Student: How can a nanobody grip a site where hydrophobic side chains lie among arginines and exposed backbone? It must cover the greasy parts without stranding the polar ones. The target is azobenzene reductase from Bacillales.

Target sequence: MKVMVVAGSAREKSNTRGLAQTIKNHLEQLGVDVLFFDAGIHELPIYKGGTEAEHPNVMQLTRYAEEADAFFVCTPEYHSGMSGALKNAFDFLNGDYFRGKPAMIAAVGGGGKGGINALNDLRTVLRALYAFVLPEQYITDAVCYNDRCELVHEDSRTKLNDMAQQLVRVTEALGK

Starting nanobody: EVQLVESGGGLVQAGGSLRLSCVASGITFDDYGMAWYRQPPGNERDWVATIIGDRIGYADSVKGRFTVSRDNAKNTLYLQMNSLEPEDTATYYCWDQYYEIWGQGTLVTVSS

Here is the predicted structure of the unmutated complex.
């Protein structure tokens, strides 16, 4: 089983990467082959519908999305939406990469009620791409992370582990 | 005006069977999936089964006892529940991928 985990922040230091790394570690403990795409490491050109699609990082993005049996997508909340880097990554993809595949989503919010608008935005995009986005989702706050952007909040780690297990169960049960 | 309405819940003895229905309006089943979830008393909703096109997956706890089917002409999703156990006691919900909505739920009580 291959799961594509997406760290949707382009920032060099990011709590969103810490969130995605936590999910990657949980999935690897379950024996999953994780295809880790990091928007801050695998920089993409801006989508223009042209030859920029031949960029090596775009080809890696599309290869991971094609090979993945399921997805776990992480985003910060920027101005009530997903990050621009994450949206740009999706602009290179189409429904053939996602159709019939389950997906989980999680966000890093600014505290309080922050993060839900980014998840709603992400559901809208993934629905248009025909992903089966599971109803379970989670929002972490900045206080859940240490100075190295590692997720240290135990309740959040437990919930994300339960979500990783659920994604694997649904994906295995659907088969090939 | 999209709605999901579950029915067919009730009281049943352990070892018995029930068939749940989820009638959908304004939904096309083709490229989109649906799921059954259940919420035991005092607990969170648990995944039961998912159908996407002709692919069907079941939670381990119900595999072999529960069967999902759908009737596209009636716009209805079914859950056939056999060999029911007290641990199957829950409110059962259907969930739709495209509109991301829940039905109101139907209560299943399995007595020993």
């Amino acid at each position: 089983m291959k799961v594509m985990v997406v760290a949707g922040s382009a920032r060099e230091k990011s709590n969103t990467r810490g969130l995605a790394q936590t999910i990657k570690n949980h999935l690897e403990q379950l024996g999953v082959d994780v295809l880790f795409f990091d928007a801050g490491i695998h920089e993409l050109p801006i989508y223009k519908g042209g030859t920029e699609a031949e960029h090596p990082n775009v080809m890696q993005l599309t290869r991971y999305a094609e090979e993945a049996d399921a997805f776990f997508v992480c985003t910060p909340e920027y101005h009530s939406g997903m990050s621009g880097a994450l949206k740009n990554a999706f602009d290179f993809l189409n429904g053939d990469y996602f159709r019939g595949k389950p997906a989980m989503i999680a966000a890093v919010g600014g505290g309080g009620k922050g993060g839900i608008n980014a998840l709603n935005d992400l559901r809208t995009v993934l629905r248009a791409l025909y992903a089966f986005v599971l109803p379970e989702q989670y929002i972490t706050d900045a206080v859940c992370y240490n100075d190295r952007c590692e997720l240290v909040h135990e309740d959040s780690r437990t919930k994300l582990n339960d979500m990783a297990q659920q994604l694997v169960r649904v994906t295995e049960a659907l088969g090939k | 005006e999209v709605q999901l309405v579950e029915s067919g819940g009730g009281l049943v003895q352990a070892g018995g069977s029930l068939r749940l229905s989820c009638v959908a309006s304004g939904i096309t089943f083709d490229d989109y999936g649906m799921a059954w979830y259940r919420q035991p008393p005092g607990n969170e909703r648990d995944w039961v089964a998912t159908i996407i096109g002709d692919r069907i997956g079941y939670a381990d706890s119900v595999k072999g006892r529960f069967t999902v089917s759908r009737d596209n002409a009636k716009n209805t999703l079914y859950l056939q529940m056999n060999s029911l156990e007290p641990e199957d006691t829950a409110t059962y919900y259907c969930w739709d991928q495209y509109y991301e909505i829940w039905g109101q739920g139907t209560l299943v009580t399995v007595s020993s």

Tutor: The starting binder packs against the target's loop residues F132 and P135 and helical residues V170, A173 and L174, while its CDR3 loop reaches the target's R123 and R127. All structures and binding outcomes here are computed predictions, not laboratory measurements.

Student: The binder's W95, in CDR3, rests against target F132 and P135. What does W95F do?

Tutor: Predicted binding is sharply reduced, and the binder has no reliable placement. Phenylalanine is aromatic too, but its smaller ring probably cannot fill the space tryptophan occupies. The starting design remains the template, meaning the best design so far, on which each replacement is made.

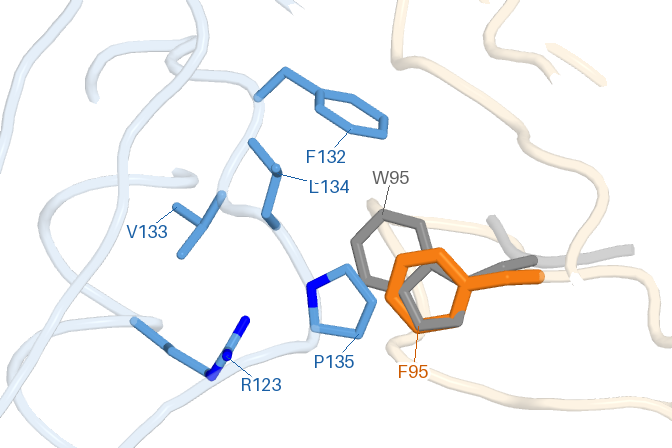
W95F near target F132, L134 and P135, with the old side chain gray, the new one orange and target residues blue. Only one of the repeated predictions is pictured each time, with dashes for its possible hydrogen bonds; the discussion ignores those that don't recur across predictions.

Student: G57 in CDR2 grazes target A173 and L174, and Y98 in CDR3 lies against target R127. How does G57P/Y98F fare?

Tutor: The modelled interface deteriorates badly, leaving no trustworthy arrangement. Proline may distort the backbone, or the tyrosine hydroxyl may matter, but the pair cannot separate these possibilities.

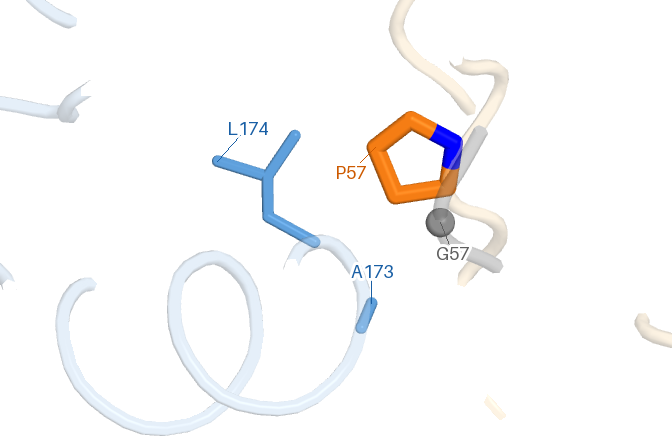
G57P beside target A173 and L174.

Student: What about Y32T in CDR1, where the tyrosine contacts target Y130?

Tutor: Predicted binding is essentially unchanged, so the template keeps Y32. Threonine makes no lasting contact, which suggests that the packing against Y130 contributes little.

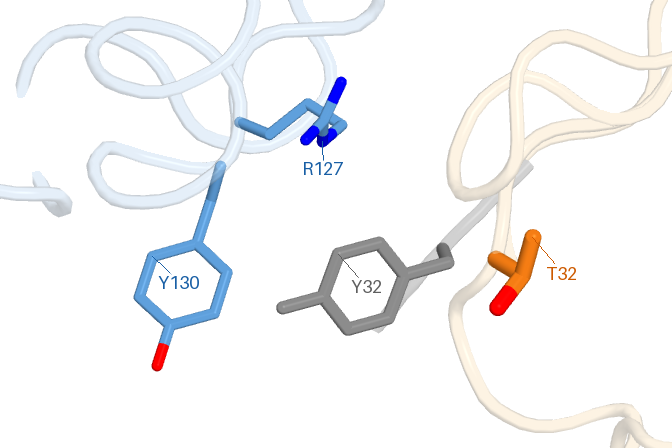
Y32T with target R127 and Y130.

Student: Consider D31Q/G33A/R55Y/Y58S. In CDR1, D31 forms a salt bridge with target R99 and G33 skims target F132. In CDR2, R55 hydrogen-bonds to the target's G100 backbone and leans on its L174, while Y58 brushes its A173.

Tutor: That is a large predicted loss, with no dependable binding position. Losing the salt bridge or arginine's hydrogen bond could contribute, as could crowding at position 33, but no replacement is isolated.

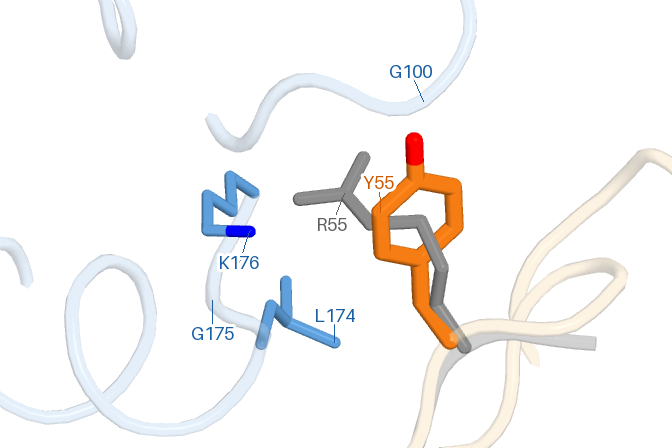
R55Y laid onto the earlier design's pose, near target G100, L174, G175 and K176.

Student: T28 in CDR1 has no consistent contact with the target. What happens with T28D?

Tutor: Predicted binding is improved, and this design becomes the template. Aspartate makes no consistent contact either, so contacts do not explain the gain. Added negative charge might suit an arginine-rich site from a distance.

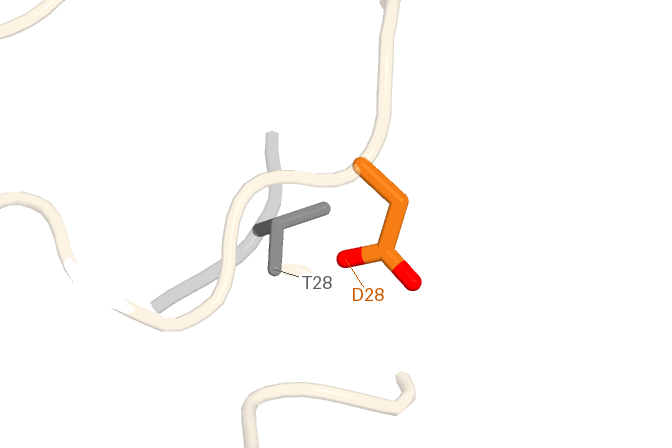
T28D, with no target residue close enough to draw.

Student: And Y32Q/G33L? The tyrosine meets target Y130, and the glycine just reaches target F132.

Tutor: The pair is computed to be strongly unfavorable, and the binder's placement becomes uncertain. Since threonine is tolerated at 32, I suspect that leucine crowds F132, although glutamine could also contribute.

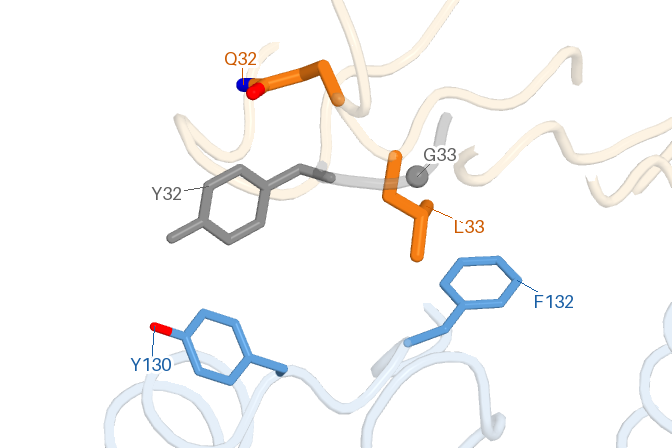
Y32Q/G33L near target Y130 and F132.

Student: I56 in CDR2 only brushes target A173 and L174. What follows from I56T?

Tutor: The modelled interaction gets much weaker. Threonine keeps those faint contacts, but the binder's Q97 loses its hydrogen bond to the target's Y130 backbone. An indirect shift is possible, though local contacts do not explain so large a loss.

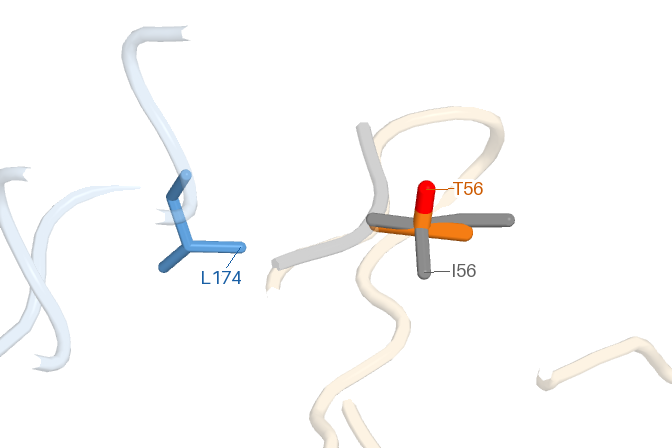
I56T beside target L174.

Student: How about A35P/Y58S? A35 in CDR1 lightly touches target F132, as Y58 does target A173.

Tutor: Predicted binding is reduced. Proline now packs against F132, and binder Q97 gains contact with target R127 and a hydrogen bond to the target's V133 backbone. However, binder W95 leaves F132, Q97 loses its Y130 bond, and binder E100 loses its salt bridge to target R123. The new contacts apparently fail to repay those lost.

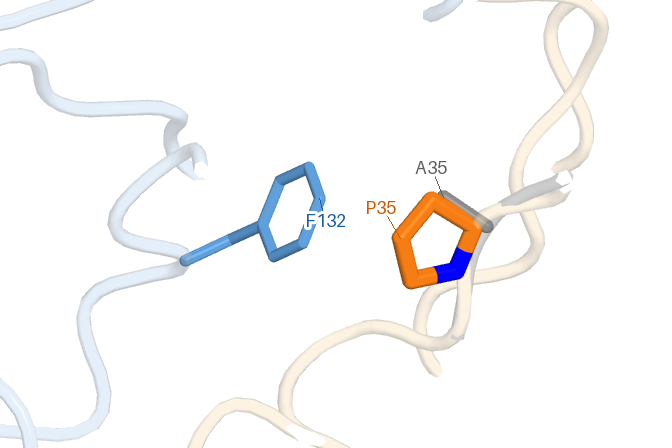
A35P next to target F132.

Student: In the template, I52 of CDR2 sits against target G100 and F132, while I56 skims target A173 and L174. What does I52V/I56F give?

Tutor: A large predicted loss. Both positions keep their partners, and binder Y32 gains contact with target R127, but Q97 again loses its bond to Y130. Valine may fill the space less well, or phenylalanine may disturb the loop.

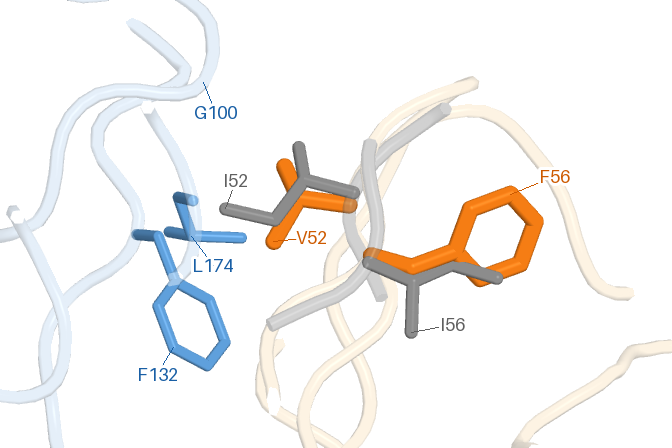
I52V/I56F with target G100, F132 and L174.

Student: Suppose that same isoleucine, against target G100 and F132, changes alone, as I52L.

Tutor: The modelled interface deteriorates. Leucine keeps both partners and adds target L174, yet the binder loses the Q97 bond to Y130 and the E100 salt bridge to R123. Different branching in CDR2 may shift how this CDR3 sits.

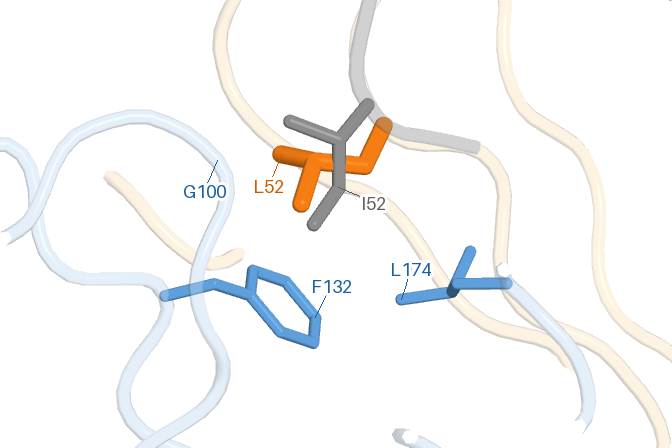
I52L among target G100, F132 and L174.

Student: Now take I52L/I56T/Q97S/E100D. Besides those two CDR2 positions, it changes Q97, which contacts target F132 and bonds to the target's Y130 and A131 backbone, and E100, which pairs with target R123 and R127.

Tutor: This combination is computed to be favorable, and all four replacements join T28D in the template. L52 reaches target G100, F132 and L174, while T56 stays peripheral. S97 keeps F132 without the backbone bonds, D100 keeps its packing and salt bridge with R123 only, and binder Y32 leaves Y130.

I52L and I56T are each unfavorable alone, so context matters. Perhaps the shorter CDR3 side chains accommodate the position that the altered CDR2 prefers.

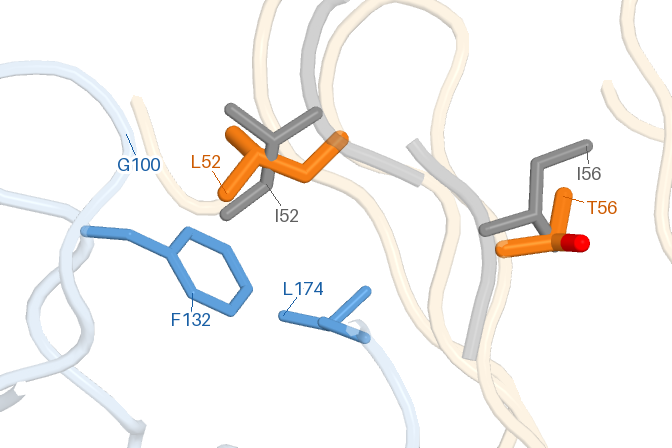
I52L/I56T near target G100, F132 and L174.

Student: What of G33M/R55K/T56A/Y98L? G33 grazes target F132, and T56 grazes target A173 and L174. R55 now bonds to the target backbone at G100, L174 and G175, while Y98 packs against target R127 and makes a backbone hydrogen bond with it.

Tutor: Predicted binding is greatly reduced, and no convincing complex emerges. Lysine offers fewer hydrogen-bonding directions than arginine, methionine may crowd F132, and leucine lacks tyrosine's flat face. Any of the four replacements could contribute.

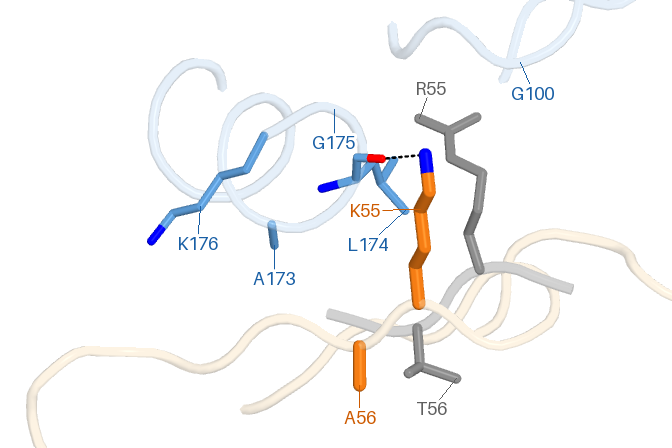
R55K/T56A with target G100, A173, L174 and G175.

Student: F29 and D30 in CDR1 have no stable target partners, whereas S97 meets target F132 and Y98 holds target R127. How does F29L/D30N/S97Q/Y98D compare?

Tutor: The modelled interaction gets weaker. Glutamine contacts R127 and F132 and bonds to the target's A131 backbone, and binder Y32 regains Y130, but D98 scarcely reaches R127. An aromatic ring may suit that arginine better than a short acid, although the other replacements cloud the comparison.

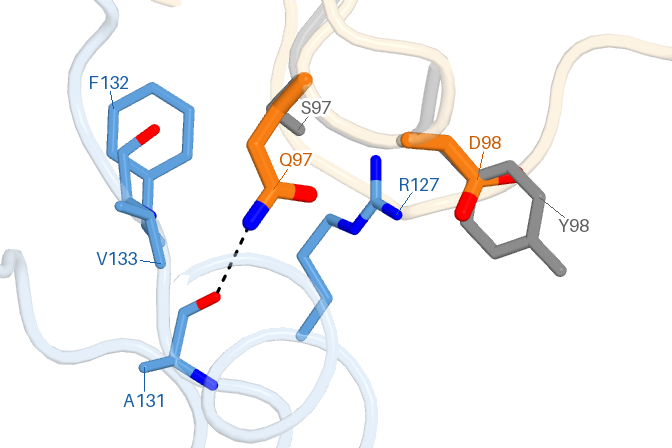
S97Q/Y98D near target R127, A131, F132 and V133.

Student: Neither Y32 in CDR1 nor Y99 in CDR3 holds a steady contact in this template. What does Y32G/Y99E do?

Tutor: It brings a predicted gain, and both replacements enter the template. Neither new residue engages the target steadily, so contacts offer no explanation. Extra negative charge or altered loop flexibility might help, but neither replacement can take the credit alone.

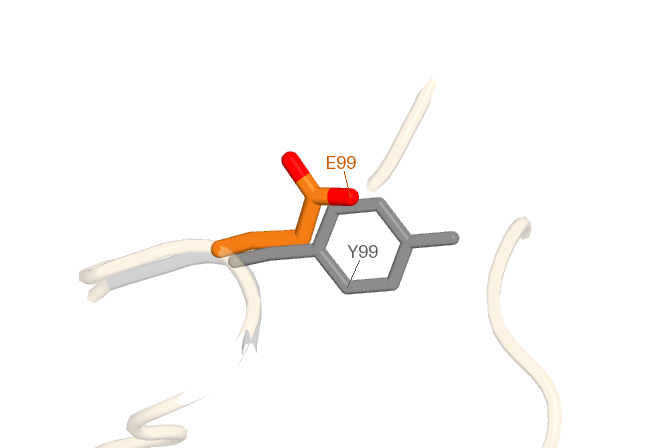
Y99E, with no target residue near enough to show.

Student: L52 nestles against target G100, F132 and L174. What about L52F?

Tutor: The modelled interface deteriorates markedly. Phenylalanine retains G100 and F132 but loses L174, suggesting that the rigid ring fits this space less well than leucine.

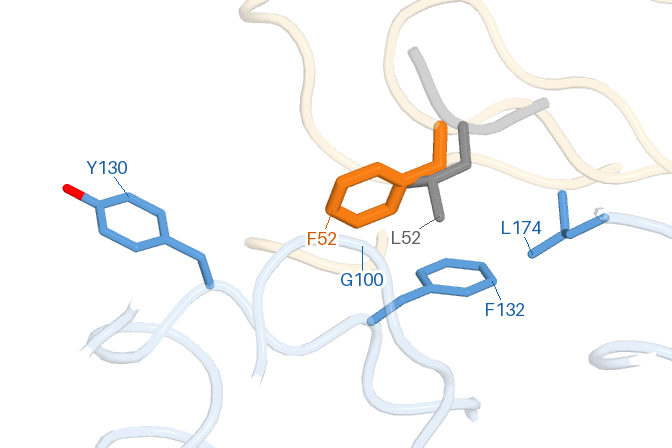
L52F with target G100, Y130, F132 and L174.

Student: And S97N, where serine rests on target F132?

Tutor: Predicted binding is reduced. Asparagine keeps F132 and adds hydrogen bonds to the target's A131 and V133 backbone, but binder Y98 stops packing against R127. Those bonds may not repay the lost packing and the cost of shedding water from an amide.

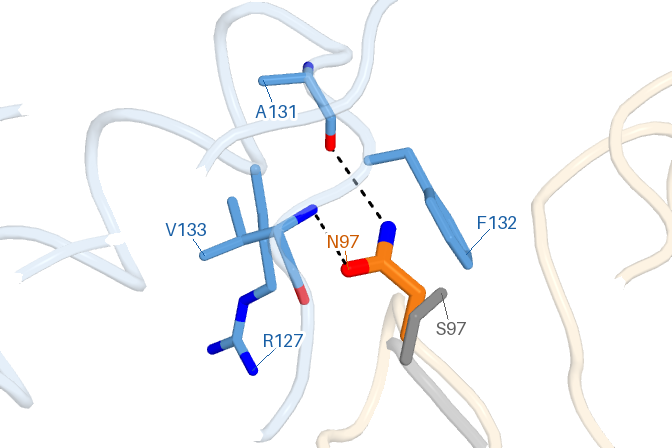
S97N beside target R127, A131, F132 and V133.

Student: Which design is best overall?

Tutor: The one carrying T28D/Y32G/I52L/I56T/Q97S/Y99E/E100D. Its predicted binding is greatly improved over the start, and its interface is modelled with confidence.

Final sequence: EVQLVESGGGLVQAGGSLRLSCVASGIDFDDGGMAWYRQPPGNERDWVATILGDRTGYADSVKGRFTVSRDNAKNTLYLQMNSLEPEDTATYYCWDSYEDIWGQGTLVTVSS

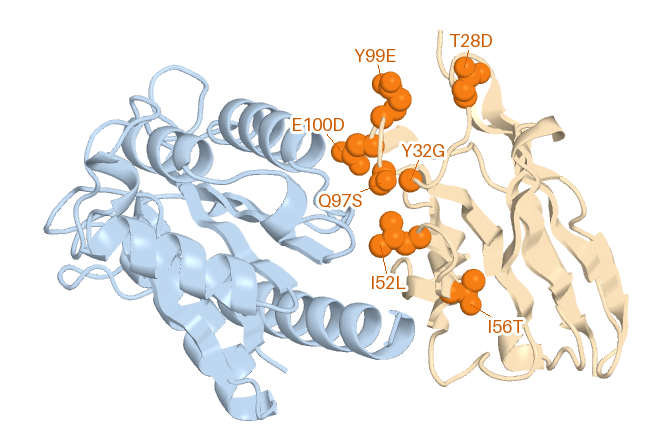
The whole final complex, with the target pale blue, the binder pale orange and side chains that differ from the start as orange spheres.

Student: So what does this target want from a binder?

Tutor: The predictions favor a broad hydrophobic surface with polar anchors around it. Binder W95 covers target F132, L134 and P135, while T50 and an aliphatic L52 span target F132 and L174. The framework's aromatics, never varied here, extend that surface: Y37 and W102 meet target P135, Y37 bonds to target E136, and W47 lies along the target helix from Q166 to A173.

Around this core, the favored design has arginine at 55 for the target's G100 backbone, tyrosine at 98 for its R127 and an acid at 100 for its R123. Small S97 and short D100 are favored together with L52 and T56, and acids at the noncontacting positions 28 and 99 may help.

The predictions argue against a smaller ring at 95, an aromatic at 52 and asparagine at 97. Less certainly, because other replacements accompany them, they disfavor bulk at 33 and proline at 35 or 57. They also caution against adding hydrogen bonds at the expense of existing packing.